User: A histidine sits near the end of a β-strand in my target, a helix-turn-helix protein from Actinomycetes, beside an alanine-rich helix. How do changes to a 70-residue minibinder fare at this site?

Target: MPPSDIPLPGDDAGLFVSPVVVVSHTFPARPGSLPDAELFVREALEPMGLEPAEGGALYDAITAAILAAAGPDDGVFDVTVRIFPAGLEVEVLHGAGRRTIPPRVGDEPFAAWLTAVLSRQGLSQEAAARRIGVSVRTISRWLRGDTEPRLRDLRRVHAVFGRPPAG

Starting binder: RRRRRFKIRIIIRKRFDPDLDEEEIEERFREFERDIRRFARRLERRLGRRVRLRGPRLEEDGEFSFVLEL

Backbone model:
């Protein structure tokens, strides 16, 4: 646990090993924001001295990410750049109006939740598969974290068992 | 400078209107997923190296995410 002061709002010591830079900016979700967002990312990454080929590929990927996030209509998108000693992370979030980003579901949080649900309700994998409408092998893969449910299956899981607790 | 060991991640998170019904969210999500997968494949060809796409993940509050690892 961090010290007893305010909870860590956007500083996750377990996820970042001494980040060098964290910058964030919010843009309107419209086509005119693309050049501004690209400039923001370029400026944030400039001190890293990326090779031109690496930089070009990265900006293409970021542009694709921004286009996908801006595909709906209005609202905003947040661009966050996090630089570490041996890596970088660019996050694009559409529809968020706040700088605080909810924790991502980790590699196995669905698997852990489903395991607990089945244990709590005393259900076999076969019974769970039947209620959800998937194969037993699919349940097994989810429980091991090998695959994650697609949206339709996830909604079926939630309809049968409810949603994970928030937070 | 050579950055071969340098890790790059791109995280894309999207929240659809919570008032949409399940069929409409599914349809918009398929379009979103298709666009991201297509761009990941194009980037892989242009870079000549693997681009790993992880996802989709459904977060609380109807938020979806993908992660591209370069």
């Amino acid at each position: 646990m961090p010290p007893s002061d305010i909870p860590l709002p956007g500083d996750d010591a377990g996820l970042f090993v001494s980040p060098v830079v964290v910058v964030s900016h919010t843009f309107p979700a419209r086509p005119g924001s693309l050049p501004d967002a690209e400039l923001f990312v370029r400026e944030a990454l400039e001190p890293m001295g990326l090779e031109p080929a690496e930089g070009g590929a990265l900006y293409d990927a970021i542009t694709a990410a921004i286009l996908a996030a801006a595909g709906p209509d209005d609202g905003v998108f947040d661009v966050t750049v996090r630089i570490f000693p041996a890596g970088l992370e660019v996050e694009v979030l559409h529809g968020a109006g706040r700088r605080t980003i909810p924790p991502r579901v980790g590699d196995e949080p669905f698997a852990a939740w489903l395991t607990a649900v089945l244990s709590r309700q005393g259900l076999s994998q076969e019974a769970a598969a039947r209620r959800i409408g998937v194969s037993v092998r699919t349940i097994s893969r989810w429980l091991r974290g090998d695959t994650e449910p697609r949206l339709r299956d996830l909604r079926r899981v939630h309809a049968v068992f409810g949603r994970p607790p928030a937070g | 400078r050579r950055r071969r060991r340098f890790k790059i991640r791109i995280i894309i998170r999207k929240r659809f209107d919570p008032d949409l019904d399940e069929e409409e969210i599914e349809e918009r999500f398929r379009e979103f997923e298709r666009d991201i997968r297509r761009f990941a494949r194009r980037l892989e060809r242009r870079l000549g190296r693997r681009v790993r796409l992880r996802g989709p993940r459904l977060e609380e509050d109807g938020e979806f995410s993908f992660v591209l690892e370069l």

Model: The binder's first strand pairs with that strand, from target L88 to the histidine, H94, while its helix lies against the target's helix. All structures and outcomes here come from computation, not laboratory measurement. Replacements are always in the binder, and each candidate is compared with the template, the best design so far.

User: Binder L47, in the helix, touches target A57. What does L47F do?

Model: Predicted binding is improved. In a shifted pose, F47 reaches both A57 and L58 of the target, and binder D35 meets target A68. The larger ring probably covers more of this nonpolar patch. F47 enters the template.

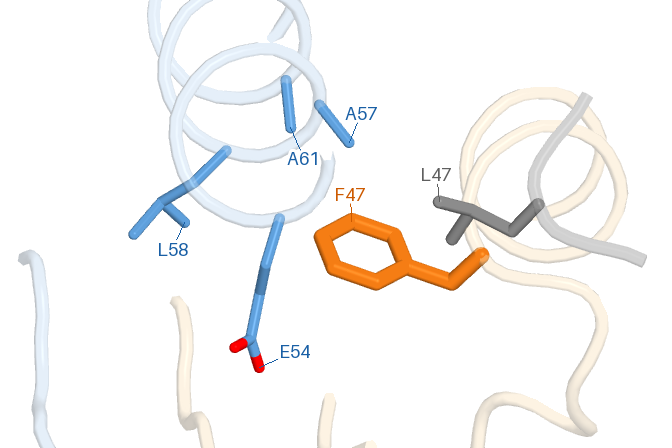
L47F near target A57 and L58, with the old side chain gray, the new one orange and target residues blue. Each close-up shows one of several predicted models, with close polar atoms joined by dashes; the text follows the consensus of the predictions, so the two can differ.

User: And I36K, where the helix only grazes target A68?

Model: The modelled interface deteriorates. K36 finds no lasting partner, the pose moves, and binder K14 loses its links to target A70 and D73. A charge here may disturb how the binder's helix sits.

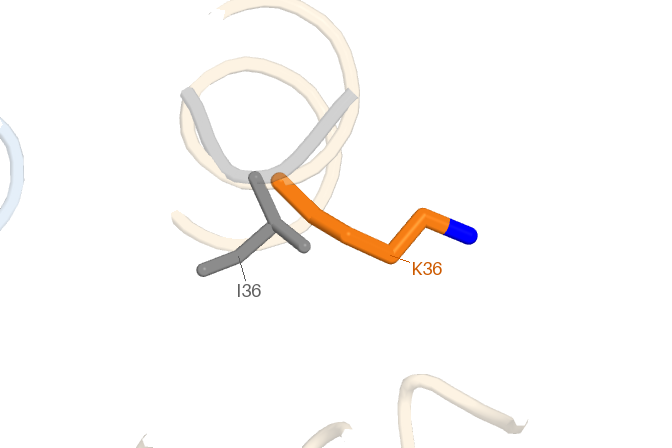
I36K, with no target residue close enough to draw.

User: Take F6M, I11M and K14R together. Loop residue F6 touches target M48 and A86 to L88; I11 lies against target E89 and E91; K14 bonds to target A69, A70, D73 and H94.

Model: Predicted binding is unchanged, so the template stays. M6 trades A86 for L50, and M11 keeps its backbone bonds. R14 bonds to the backbone of A68 to A70, but loses D73 and H94 and approaches target R155, a like charge. New salt bridges from the binder's helix may offset those losses.

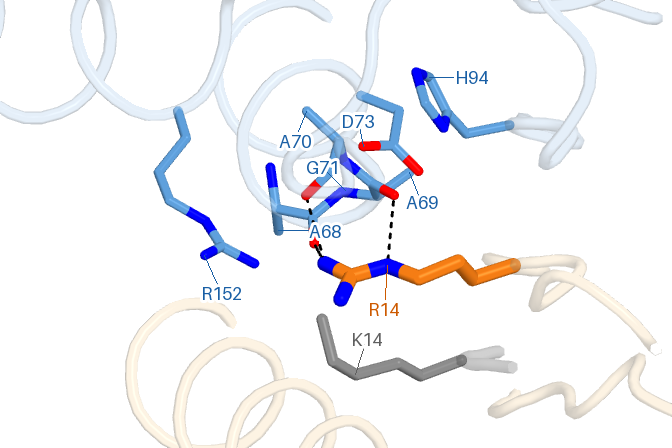
K14R with target A68 to G71, D73 and H94.

User: Binder I11 also makes backbone hydrogen bonds with target V90 and V92. What about I11P?

Model: Computed binding holds level, and I11 stays. Proline has no amide hydrogen and loses the V90 bond, but in a shifted pose it keeps V92 and touches both glutamates. The remaining strand pairing apparently suffices.

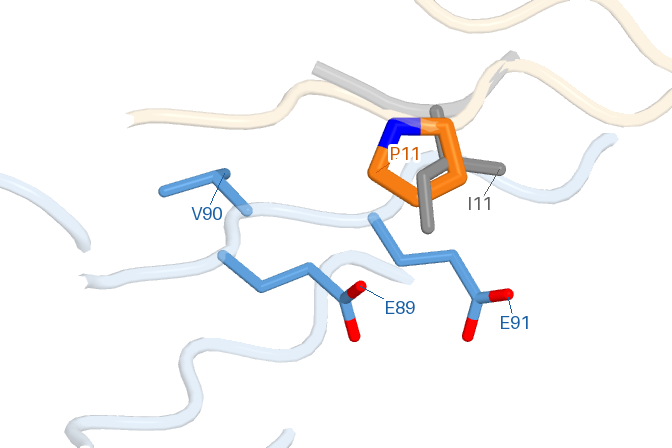
I11P beside target E89, V90 and E91.

User: How about R15K, R46K and F47Q? R15 pairs with the backbone of target H94 and A96, R46 touches target A57 and forms a salt bridge with D60, and F47 covers target A57 and L58.

Model: This candidate underperforms in silico. The lysines preserve the backbone bonds and salt bridge, but K46 leaves A57 and Q47 hardly reaches it. Lost nonpolar cover is a plausible cause, though no replacement is isolated.

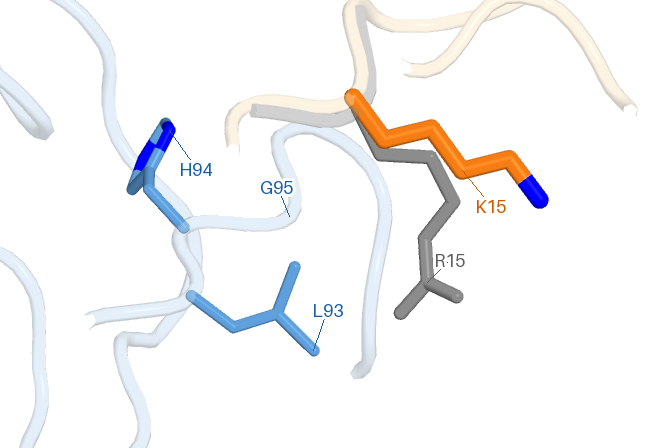
R15K alongside target L93, H94 and G95.

User: What happens with I36Y, at that faint contact with target A68?

Model: Computed binding goes down sharply. Y36 makes no stable target contact, and binder D35 leaves A68 as the pose shifts. Since lysine also fares poorly, I suspect isoleucine's compact, nonpolar shape supports the binder's own packing.

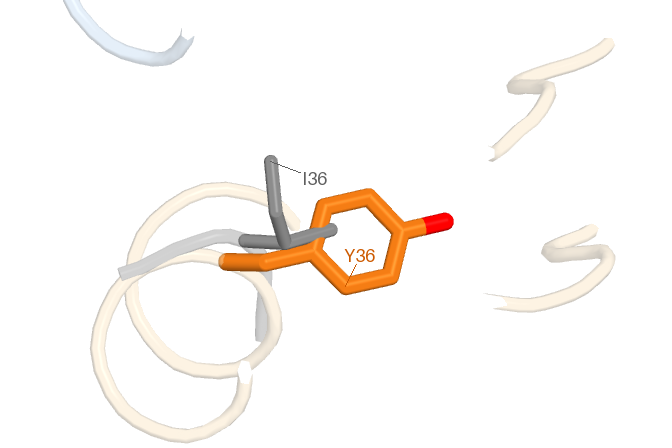
I36Y, with no target residue within drawing range.

User: Consider I10L, I12T and R13K in the first strand. I10 brushes target A61, A65 and V90; I12 rests on target A65 and A69; R13 touches target L93 and forms a salt bridge with E91.

Model: The trio is predicted to bind worse. L10 gains firmer contacts and K13 keeps arginine's, but T12 only skims the alanines, and binder K14 loses A70, D73 and H94. The smaller, polar threonine may be responsible, although the effects cannot be separated.

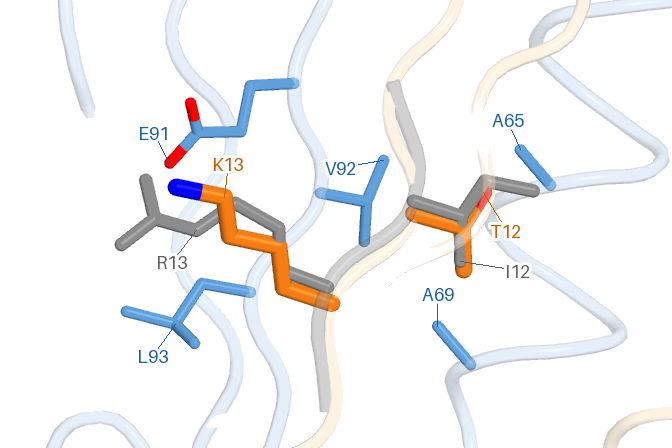
R13K and I12T with target A65, A69 and E91 to L93.

User: And I11Q, R46E and E63Q? I11 touches target E89 and E91, R46 pairs with target D60, and E63, in the fourth strand, lightly meets target L93.

Model: Predicted binding is reduced. Q11 retains its backbone bonds and Q63 settles against L93, but E46 puts a negative charge beside D60. Turning attraction into repulsion is the likeliest cost among the three.

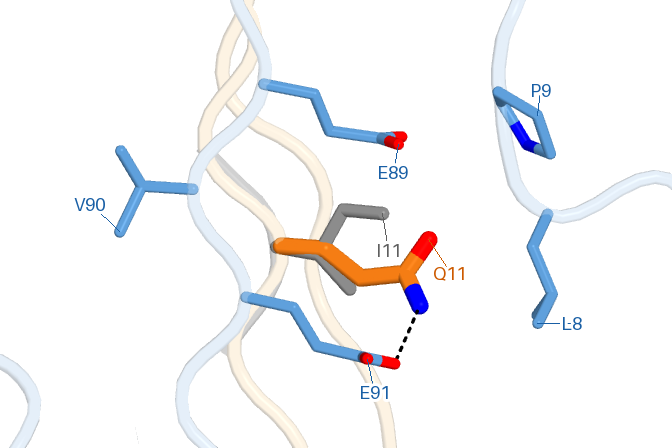
I11Q near target E89, V90 and E91.

User: Binder R9 touches target F16, forms a salt bridge with E89 and pairs with the backbone of L88 and V90. What does R9K change?

Model: The modelled interface is about as good, and R9 stays. Lysine gives up F16 but keeps the bridge and backbone bonds, suggesting that either positive side chain serves.

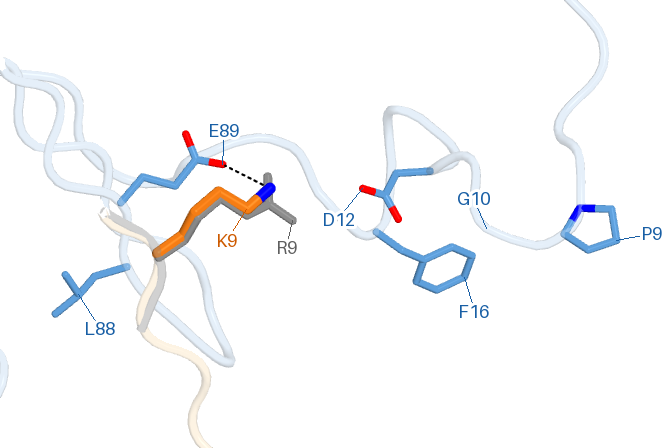
R9K with target F16, L88 and E89.

User: What about I12E, against target A65 and A69?

Model: Computed binding goes down. E12 adds hydrogen bonds to target H94 and the I66 backbone, yet binder K14 again loses A70, D73 and H94. A carboxylate in this largely nonpolar spot probably costs more than its bonds repay.

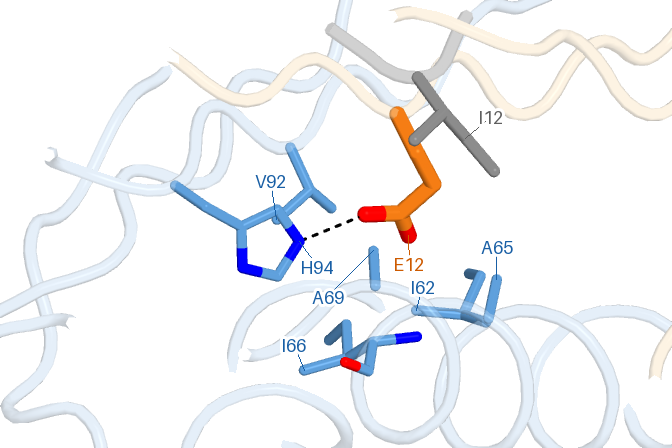
I12E among target A65, I66, A69, V92 and H94.

User: Now take K7H, R13L and R28K. K7 touches target F16, R13 lies across target L93 and forms a salt bridge with E91, and helix residue R28 pairs with target D73.

Model: This candidate outperforms the template in silico, and all three carry forward. H7 keeps the strand's backbone bonds but leaves F16, L13 touches E91 and L93 without the bridge, and K28 retains D73. The pose shifts, bringing binder I36 against target A68. Leucine may suit L93, but no single replacement can be credited.

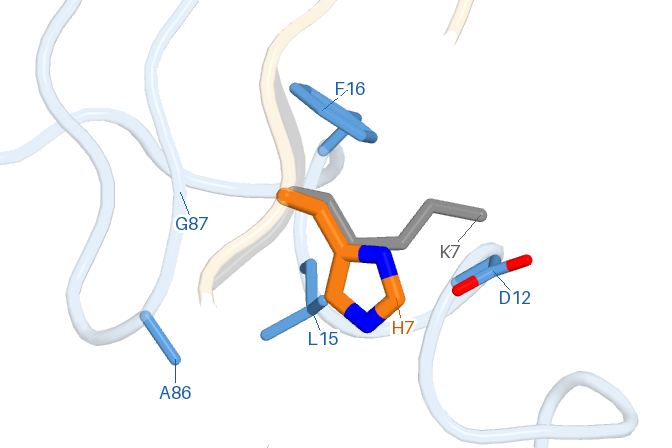
K7H near target L15, F16, A86 and G87.

User: Binder R15 bonds through its backbone to target H94 and A96. How does R15F fare?

Model: The modelled interface deteriorates markedly. Those bonds survive, but the pose moves and the binder loses its K14 bond to target A70, its K28 bridge to D73 and its D35 contact with A68. The local contacts don't explain why a ring causes this.

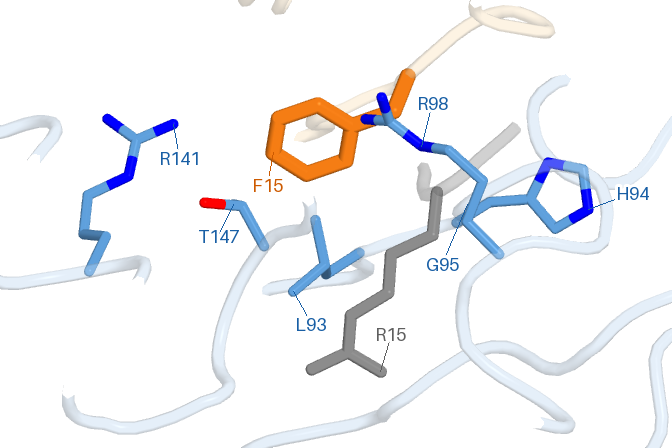
R15F with target L93 to G95 and R98.

User: And K14R alone? The lysine bonds to target D73, H94 and the backbone of A69 and A70.

Model: It is predicted to bind far worse. R14 keeps D73 and H94 but loses both backbone bonds, and the binder's helix slips off target A68. In the earlier, neutral combination, arginine kept those bonds and lost D73 and H94 instead. Lysine's smaller tip seems better able to satisfy both sets.

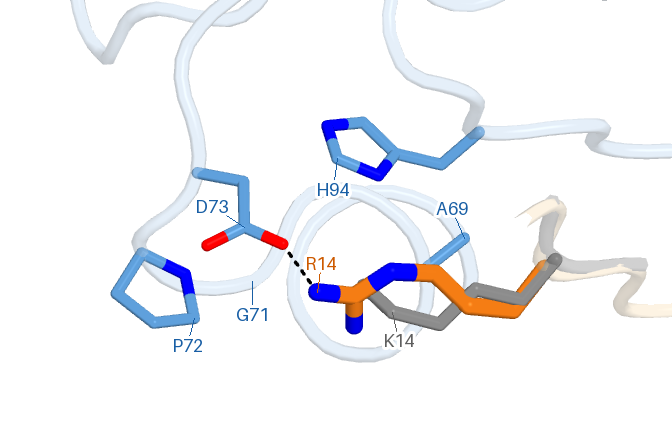
K14R near target A69, D73 and H94.

User: What of F6R, where the ring touches target M48, A86, G87 and L88?

Model: Computed binding goes up, and R6 joins the template. It lies along target M48 and L50 and forms a salt bridge with E54. Methionine also reached L50, in a combination that brought no gain, so the charge pair probably matters.

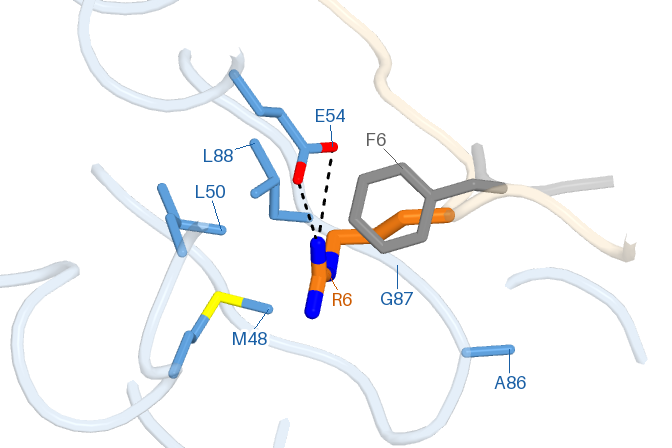
F6R with target M48, L50 and E54.

User: Loop residue P18 just brushes target R150. What does P18E do?

Model: Predicted binding is essentially unchanged, so P18 remains. The glutamate forms no lasting contact, probably because this loop is peripheral.

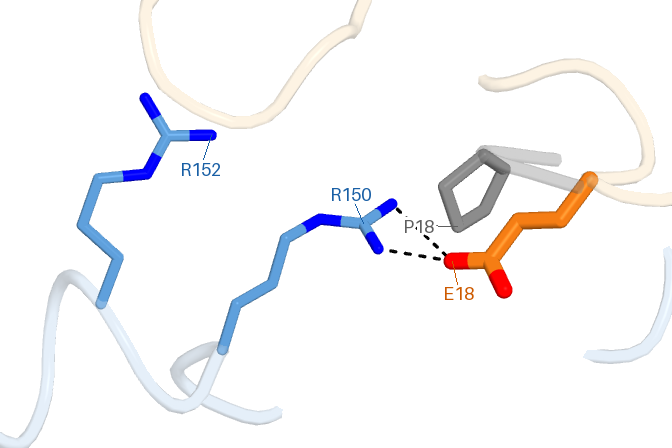
P18E near target R150 and R152.

User: And D61V, where a binder loop forms a salt bridge with target R141?

Model: The candidate underperforms in silico. V61 has no steady partner, the pose shifts, and binder R42 leaves target A64. Losing the charge pair is the likely reason.

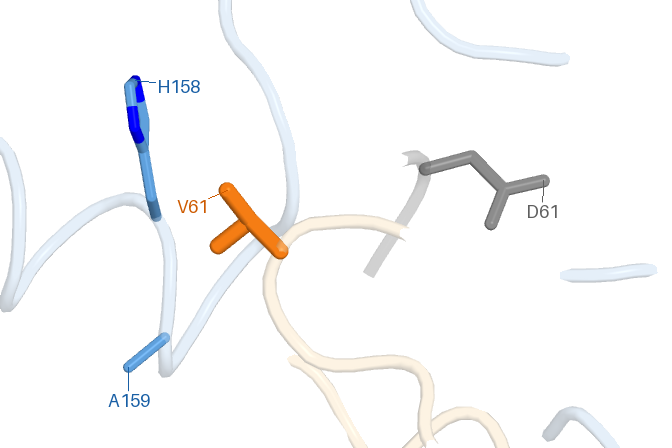
D61V with target H158 and A159.

User: Which design comes out best, and what does this target want?

Model: The best carries F6R, K7H, R13L, R28K and L47F. It is predicted to bind far better than the start, with a confidently modelled interface.

Final binder: RRRRRRHIRIIILKRFDPDLDEEEIEEKFREFERDIRRFARRLERRFGRRVRLRGPRLEEDGEFSFVLEL

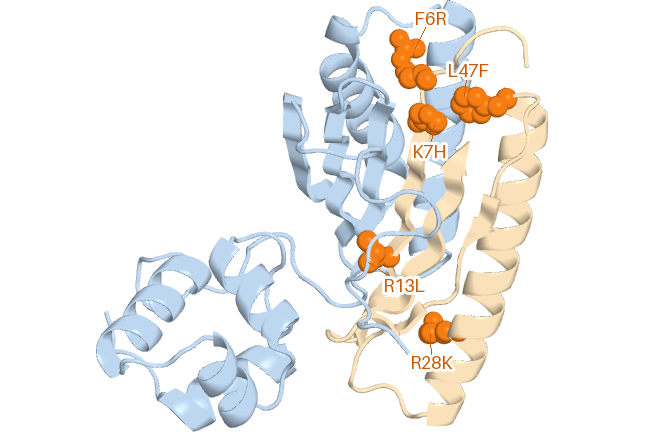
The final complex, with the target pale blue, the binder pale orange and changed side chains as orange spheres.

The predictions favor a binder strand, positions 7 to 15, paired along the target's A86 to A96 edge, with I12 against target A65 and A69 and K14 linking that helix's end to D73 and H94. On the binder's helix, they favor nonpolar side chains such as F39, L43 and F47 over the target's alanine-rich face and L58.

Around this core they favor complementary charges: binder R6 with target E54, arginine or lysine at 9 with E89, R46 with D60, K28 with D73, and D61 with R141. Binder positions 11 and 18 appear tolerant. The predictions argue against polar side chains at 12 and probably 47, a likely repulsive acid at 46, arginine alone at 14, phenylalanine at 15, lysine or tyrosine at 36, and valine at 61.